Engineer: The target is a FIST domain-containing protein from Mycenaceae, possibly just one domain of it: MNQAFRQAASATVQRLQSKSQIATFLPQRLLLIGQGVAEPSDQVAADLESLAASAQSAATSLLCSSILAGHTSESDDFGDAAIWLGQGAFGKGQEQAVLKSLGLEGGQISSVELSPQTHIPKTVNASSTTPELQSLSAKLAELQDLYCFSLQSDSSDVIYSLVGRSKNGWEGLVGIGTWSDD

The starting binder is a nanobody, numbered sequentially along its chain: QVQLQESGGGLVQPGGSLRLSCAASGLTSDNYVMGWFRQAPGKEREFVAMILLSSGVTDYADSVKGRFTISRDNGKNTVYLQMDSLKPEDTAVYYCAAVLPQPGRLRRPSRWDSWGQGTQVTVSS

Backbone model:
Amino acid sequence: MNQAFRQAASATVQRLQSKSQIATFLPQRLLLIGQGVAEPSDQVAADLESLAASAQSAATSLLCSSILAGHTSESDDFGDAAIWLGQGAFGKGQEQAVLKSLGLEGGQISSVELSPQTHIPKTVNASSTTPELQSLSAKLAELQDLYCFSLQSDSSDVIYSLVGRSKNGWEGLVGIGTWSDD
Amino acid sequence: QVQLQESGGGLVQPGGSLRLSCAASGLTSDNYVMGWFRQAPGKEREFVAMILLSSGVTDYADSVKGRFTISRDNGKNTVYLQMDSLKPEDTAVYYCAAVLPQPGRLRRPSRWDSWGQGTQVTVSS
């Protein structure tokens, strides 16, 4: 079990909780469950834990804290967590519903482009590849209707959400980029 | 125990170049991150550049992008900092550092385990 991954995901969720009411966090699973959403099965939770751990390994291999914020963030502390949104309408165009499920509101929503080859946000410098990035890319390729967006509020934080659909429901990753980290 | 030895510092005119070297001994694997920090008088130690020895992935402080290049030797125990287009603001003691990979950008000095003694770089007319 990687304690550093738990700390980094917990830092992300604690930062989100300081901004508004937030969904249920399962720190042992690196997993944030949408408001009012039933916990996923143990198998789905394990797959989501693996996704979050893969995202953090990829970020570490590329010298960034969040694979979603990539090299646009100066953060040392905030690692990505998985999100479980369950059933419902959470596809592209439903970014506000995703945010509402995570207890996040307000601010400017912007689309974040994904590499068509790797499915990694273009916030990450494209000239680098690592085995950890390739592993994450393979996991993301299994999701349907994959998209990424950011939320900018009055603070220096930018919240990133990557969302896709599995046969079991909507899932993805959440992360934070920041310019003023202590 | 990791030990780091810097070399290559000196006095140079604005617009000039210097190349710093840092030789590491006692690395317990080939996947260390090595990097450079600098400290001007009365200021905090600040990140300059780093490289992951296993893959060659790099990161740079904004103030040095396009002017400084970090690289590594084939043996993965020596890193270099090529410093071009030097400015008076680059005057500082430059420290080599090393750490095993961990989550984060690793830009804070407190994230690093091993440090060299430092080498002075002075950019002056």

Where does it sit?

Analyst: Every structure and binding effect here is inferred by computation, not observed. The site combines helical target residues, including A4, F5, A8 and T60 to L62, with loops carrying L63 to S65, H71 and the acidic E74, D76 and D77. The binder's V33 in CDR1 and M50 and V57 in CDR2 gather around the target's L63. In CDR3, residues 105 to 108 offer backbone hydrogen bonds to the target's D76, and R108 forms salt bridges with D76 and D77.

Engineer: The first round is P103→Y/R105→N, both in CDR3. What happens?

Analyst: The pair is predicted to weaken binding sharply. P103 rests against the target's A4 and F5, while R105 lies along C64 and H71 and hydrogen-bonds to L63, S73 and D76. The variant has no reliable placement, so neither mutation can be singled out. The start remains the working design.

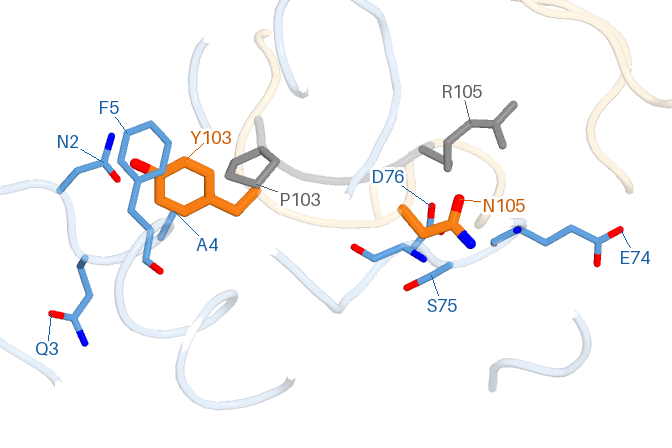
P103→Y/R105→N laid onto the earlier pose near target A4, F5 and D76, with old side chains gray, new ones orange and target residues blue. Throughout, dashed lines are the polar contacts of just the one model drawn; a bond that most other predictions lack is treated as absent in the text.

Engineer: What about P101→L/P103→Y, also in CDR3?

Analyst: This is predicted to bind better and becomes the working design. Leucine settles against the target's T60, which proline only grazes. Tyrosine reaches across F5, A8 and S65 and hydrogen-bonds to the backbone of S65, F78 and G79, though the binder's L52 eases off S61. Both larger side chains plausibly fill unused space, but their shares aren't separable here.

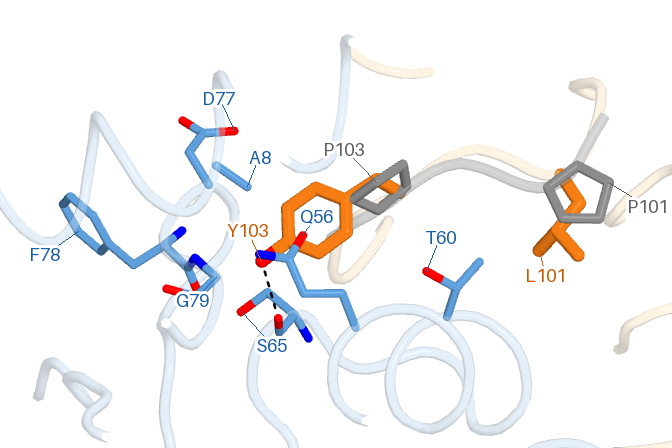
P101→L/P103→Y with target A8, T60, S65, F78 and G79.

Engineer: And L101→N on that design?

Analyst: It is predicted to be harmful, so leucine stays. Asparagine exchanges packing against the target's T60 for a hydrogen bond to its backbone, and the binder's R105 loses a backbone-to-backbone bond with D76. Nonpolar contact seems worth more here than the new polar one.

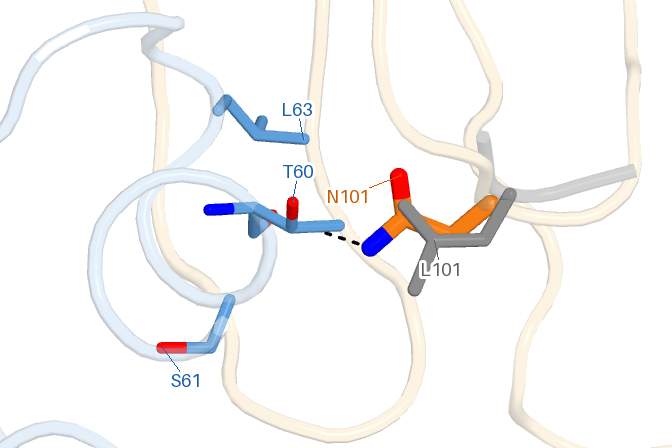
L101→N beside target T60, S61 and L63.

Engineer: How does L52→R/L106→F fare, spanning CDR2 and CDR3?

Analyst: Predicted binding is much worse, and the pair is dropped. L52 only skims the target's S61 and L63, and L106 is close to D76. The variant cannot be placed with confidence. Extra bulk, or a charge near L63, might be responsible, but the contacts don't say.

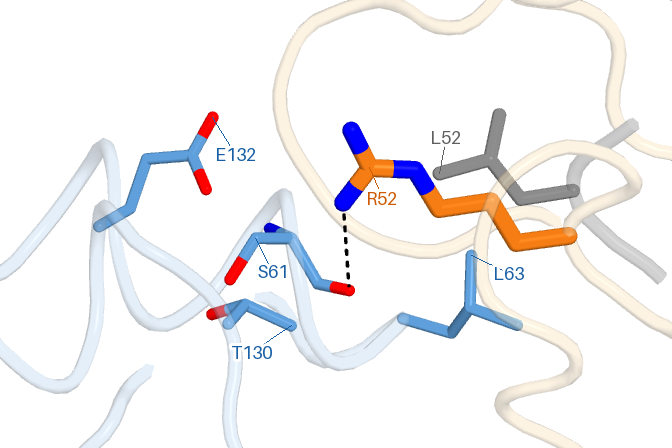
L52→R near target S61, L63, T130 and E132.

Engineer: What does D59→E do in CDR2?

Analyst: It is predicted to weaken binding, so aspartate is kept. Either acid makes only light contact with the target's L63 and H71. The binder's R105 again loses its backbone-to-backbone bond with D76, but nothing local explains the decline.

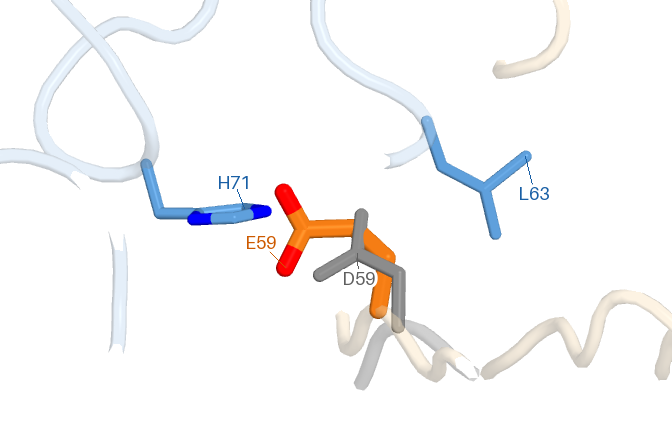
D59→E beside target L63 and H71.

Engineer: Back in CDR3, what about Y103→L/G104→R?

Analyst: Together they are predicted to be very harmful and aren't kept. Leucine lies against the target's A4, F5 and T60, giving up tyrosine's hydrogen bonds and its packing with A8 and S65. Glycine sits near C64, S65 and D76, whereas arginine only brushes Q7, D76 and D77, forming no salt bridge. Either mutation could be costly.

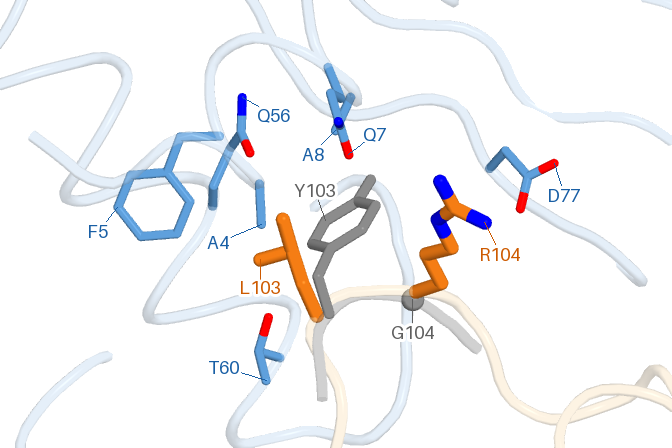
Y103→L/G104→R with target A4, F5, Q7, A8, T60 and D77.

Engineer: And G104→Y alone?

Analyst: That is predicted to bind far worse, so glycine stays. The new tyrosine hydrogen-bonds to the backbone of the target's A4 and leans on A8. Meanwhile the binder's Y103 shifts toward A4 and loses its hold on A8 and S65. A large side chain at 104 apparently displaces its neighbor, so new contacts need not mean a net gain.

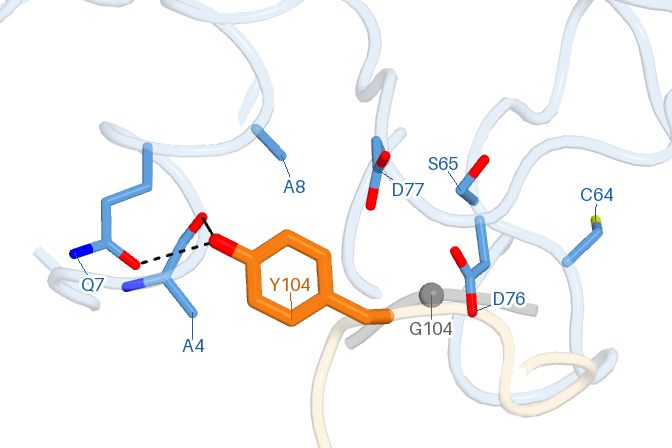
G104→Y among target A4, A8, C64, S65 and D76.

Engineer: What comes of L101→D/G104→K?

Analyst: A large loss of binding is predicted, and the working design stands. No dependable pose emerges to replace leucine's contact with the target's T60 or glycine's position by C64 and S65. The result fits the earlier costs of polarity at 101 and bulk at 104, without separating them.

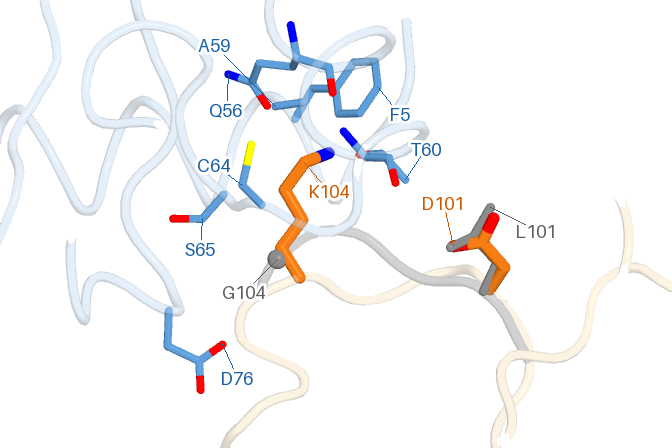
L101→D/G104→K laid onto the earlier pose near target T60, C64, S65 and D76.

Engineer: What about R105→N by itself?

Analyst: It is predicted to strengthen binding and joins the working design. Arginine hydrogen-bonds to the target's S73 backbone and engages D76, whereas asparagine bonds to the E74 backbone. The binder's D59 now rests on H71, while Y103 loses its bond to F78. A shorter side chain may fit more easily, even beside these acids.

Engineer: Doesn't the first round contain that mutation too?

Analyst: Yes, and this variant differs from that one only in having leucine instead of proline at 101. The predicted benefit evidently depends on the rest of the loop.

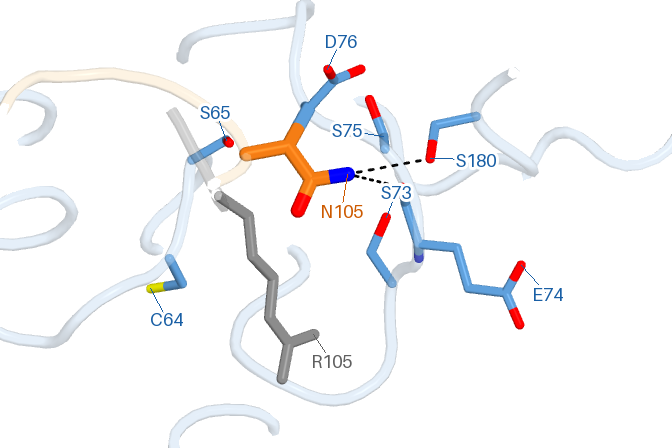
R105→N with target S73, E74, S75 and D76.

Engineer: How about L52→S/N105→G?

Analyst: The pair is predicted to be helpful, and both mutations carry forward. Serine relinquishes most of leucine's contact with the target's L63. Glycine gives up the E74 bond and lies lightly by C64, S65 and D76. Elsewhere, the binder's L101 gains packing with L63, Q102 bonds through its backbone to N2, and Y103 switches its hydrogen bonding from the S65 and G79 backbone to that of D76. Smaller residues may let CDR3 reseat, though neither can take the credit alone.

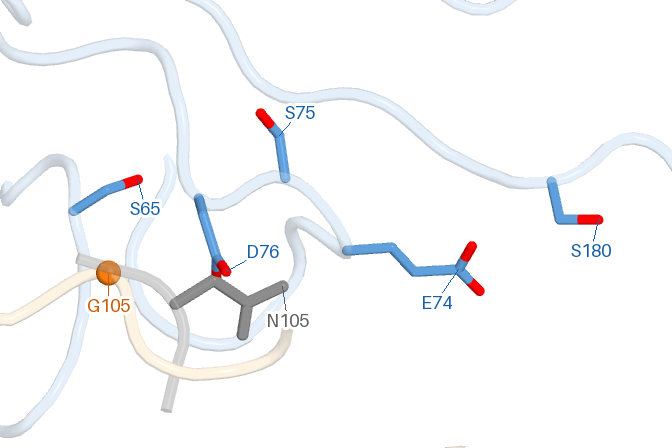
N105→G near target S65, E74, S75 and D76.

Engineer: What is the effect of T58→S/Y103→G?

Analyst: Binding is predicted to weaken greatly, so neither is adopted. Position 58 in CDR2 remains at the fringe of the target's L63. Removing the ring at 103 abandons A4, F5, A8, S65 and the D76 bond, leaving a faint touch on T60. The binder's G104 also loses its backbone bonds to T60 and C64, and R107 leaves E74, although G105 gains a bond to D76. The missing ring is the likelier cause, but it isn't isolated.

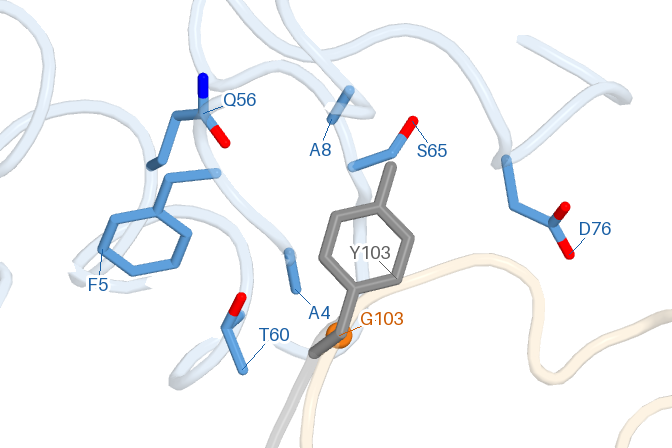
Y103→G with target A4, F5, A8, T60, S65 and D76.

Engineer: And V57→H/R107→N?

Analyst: This variant is predicted to bind much worse and is set aside. V57 offers a compact nonpolar surface to the target's L62 and L63, while R107 lies against E74 and bonds through its backbone to D76. Both seem chemically well matched, but without a trustworthy pose for the variant, the cause stays open.

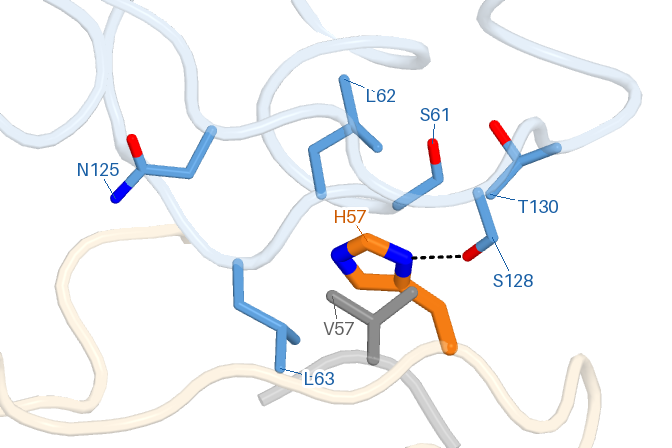
V57→H near target S61, L62, L63 and T130.

Engineer: What does Y103→F do?

Analyst: It is predicted to be harmless, with binding about unchanged, and tyrosine stays. Phenylalanine covers the same target residues, A4, F5, A8 and S65. The hydroxyl's bond to the D76 backbone disappears, as does the binder's R111 salt bridge to D76. That suggests the ring matters more than the hydroxyl.

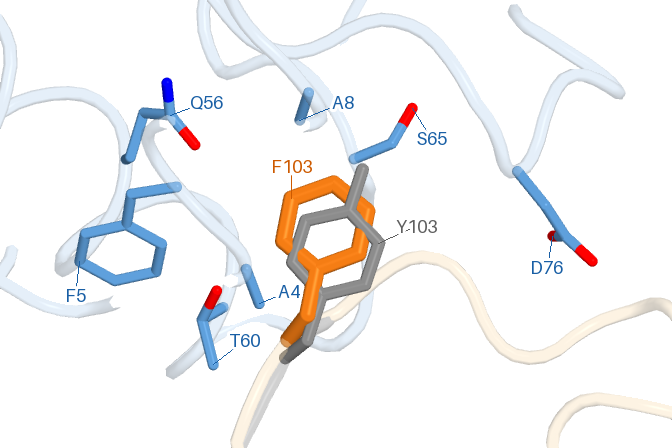
Y103→F with target A4, F5, A8, S65 and D76.

Engineer: In CDR2, how does S52→Q/S55→T fare?

Analyst: It is predicted to weaken binding, so both serines remain. Glutamine is as marginal to the target's L63 as serine, and threonine loses a faint contact with S61. In the binder's CDR3, L101 loses L63, Q102 loses N2 and Y103 loses D76. Those are the contacts that arrive with L52→S/N105→G, hinting that a small residue at 52 helps CDR3 settle, though 55 changes too.

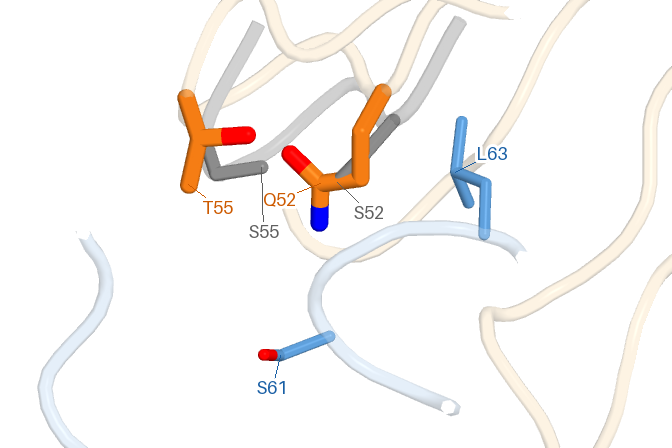
S52→Q/S55→T beside target S61 and L63.

Engineer: What about Q102→P/Y103→L?

Analyst: The prediction is much weaker binding, with no convincing pose, and the working design is unchanged. Q102 has a backbone hydrogen bond to the target's N2, and Y103 spans A4, F5, A8 and S65. Proline restricts the backbone and lacks an amide hydrogen, while leucine lacks the broad ring, so either could disrupt the fit.

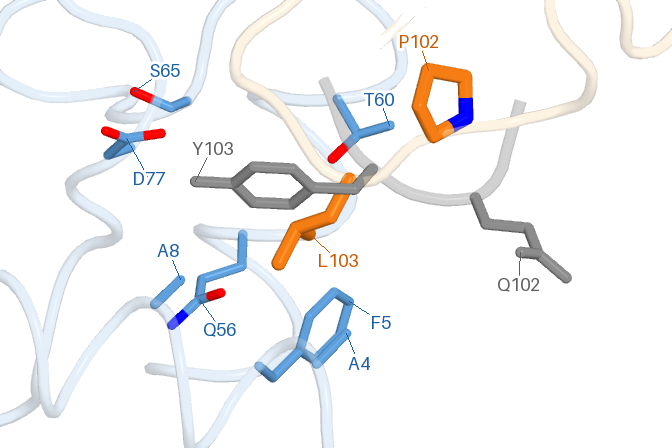
Q102→P/Y103→L near target A4, F5, A8 and S65.

Engineer: How does L101→W/R108→H turn out?

Analyst: It is predicted to be strongly harmful and is discarded. Tryptophan keeps the target's T60 but loses L63. Histidine keeps the backbone bond to D76 but loses arginine's packing there and its salt bridges to D76 and D77. The binder's Q102 and Y103 also lose N2 and F5, respectively. The framework's D62 moves away from the like-charged E74, evidently without compensating. Excess bulk and lost charge are both plausible causes.

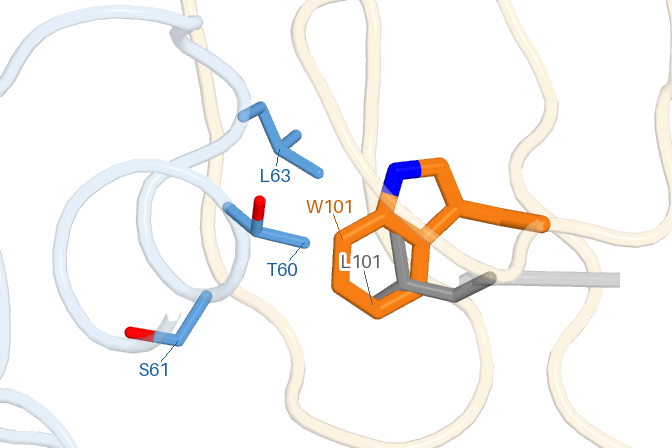
L101→W beside target T60, S61 and L63.

Engineer: And L101→N on the current working design?

Analyst: Here it is predicted to bind far worse, so leucine is retained. Asparagine scarcely engages the target's T60 and L63. The binder's Q102 loses N2, and Y103 comes away from F5 and A8. Leucine appears to brace the neighboring loop as well as make its own contacts.

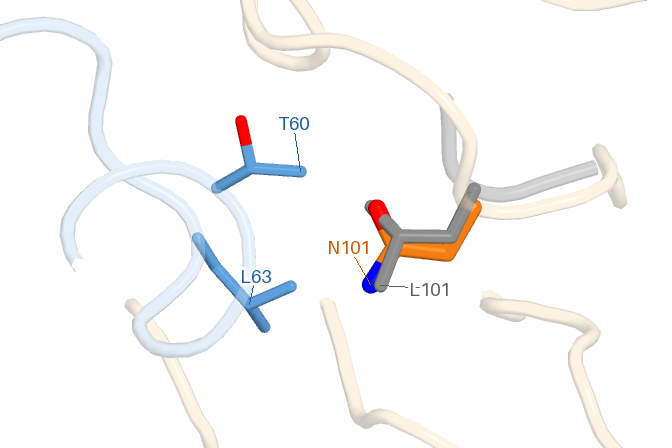
L101→N with target T60 and L63.

Engineer: Which design comes out best overall?

Analyst: The one carrying L52→S/P101→L/P103→Y/R105→G, which has a confidently modelled interface and is predicted to bind far better than the start: QVQLQESGGGLVQPGGSLRLSCAASGLTSDNYVMGWFRQAPGKEREFVAMISLSSGVTDYADSVKGRFTISRDNGKNTVYLQMDSLKPEDTAVYYCAAVLLQYGGLRRPSRWDSWGQGTQVTVSS

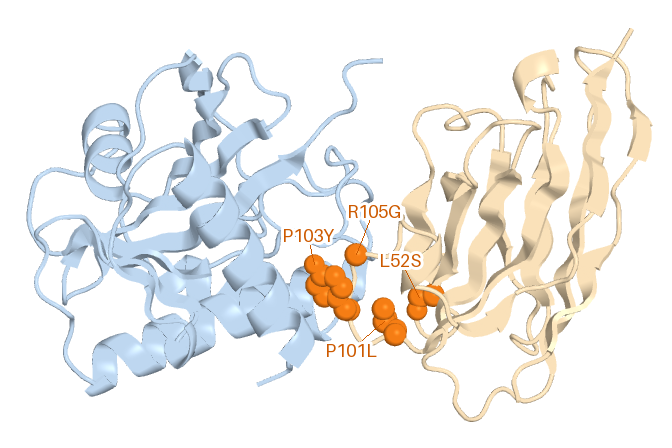
The final complex, with the target pale blue, the binder pale orange and side chains that differ from the start as orange spheres.

Engineer: So what does this target want from a binder?

Analyst: The predictions favor nonpolar cover around the target's L63, supplied by the binder's V33, M50, V57 and L101, with that leucine also lying on T60. They favor an aromatic ring at binder position 103, tyrosine or phenylalanine, across the target's A4, F5, A8 and S65. Glycine suits 104, where the backbone bonds to the target's T60 and C64. Small residues at 52 and 105 are favored too, though serine and glycine there are only assessed together.

The target's D76 and D77 are met by the binder's R108 and R111, with backbone bonds from 106 to 108 converging on D76. That arrangement looks worth preserving, although no single mutation tests it.

The predictions argue against polar residues at binder position 101, bulky side chains at 104 and lengthening D59 to glutamate. Losing the ring at 103 and enlarging 52 also look unfavorable, though that evidence comes from paired mutations.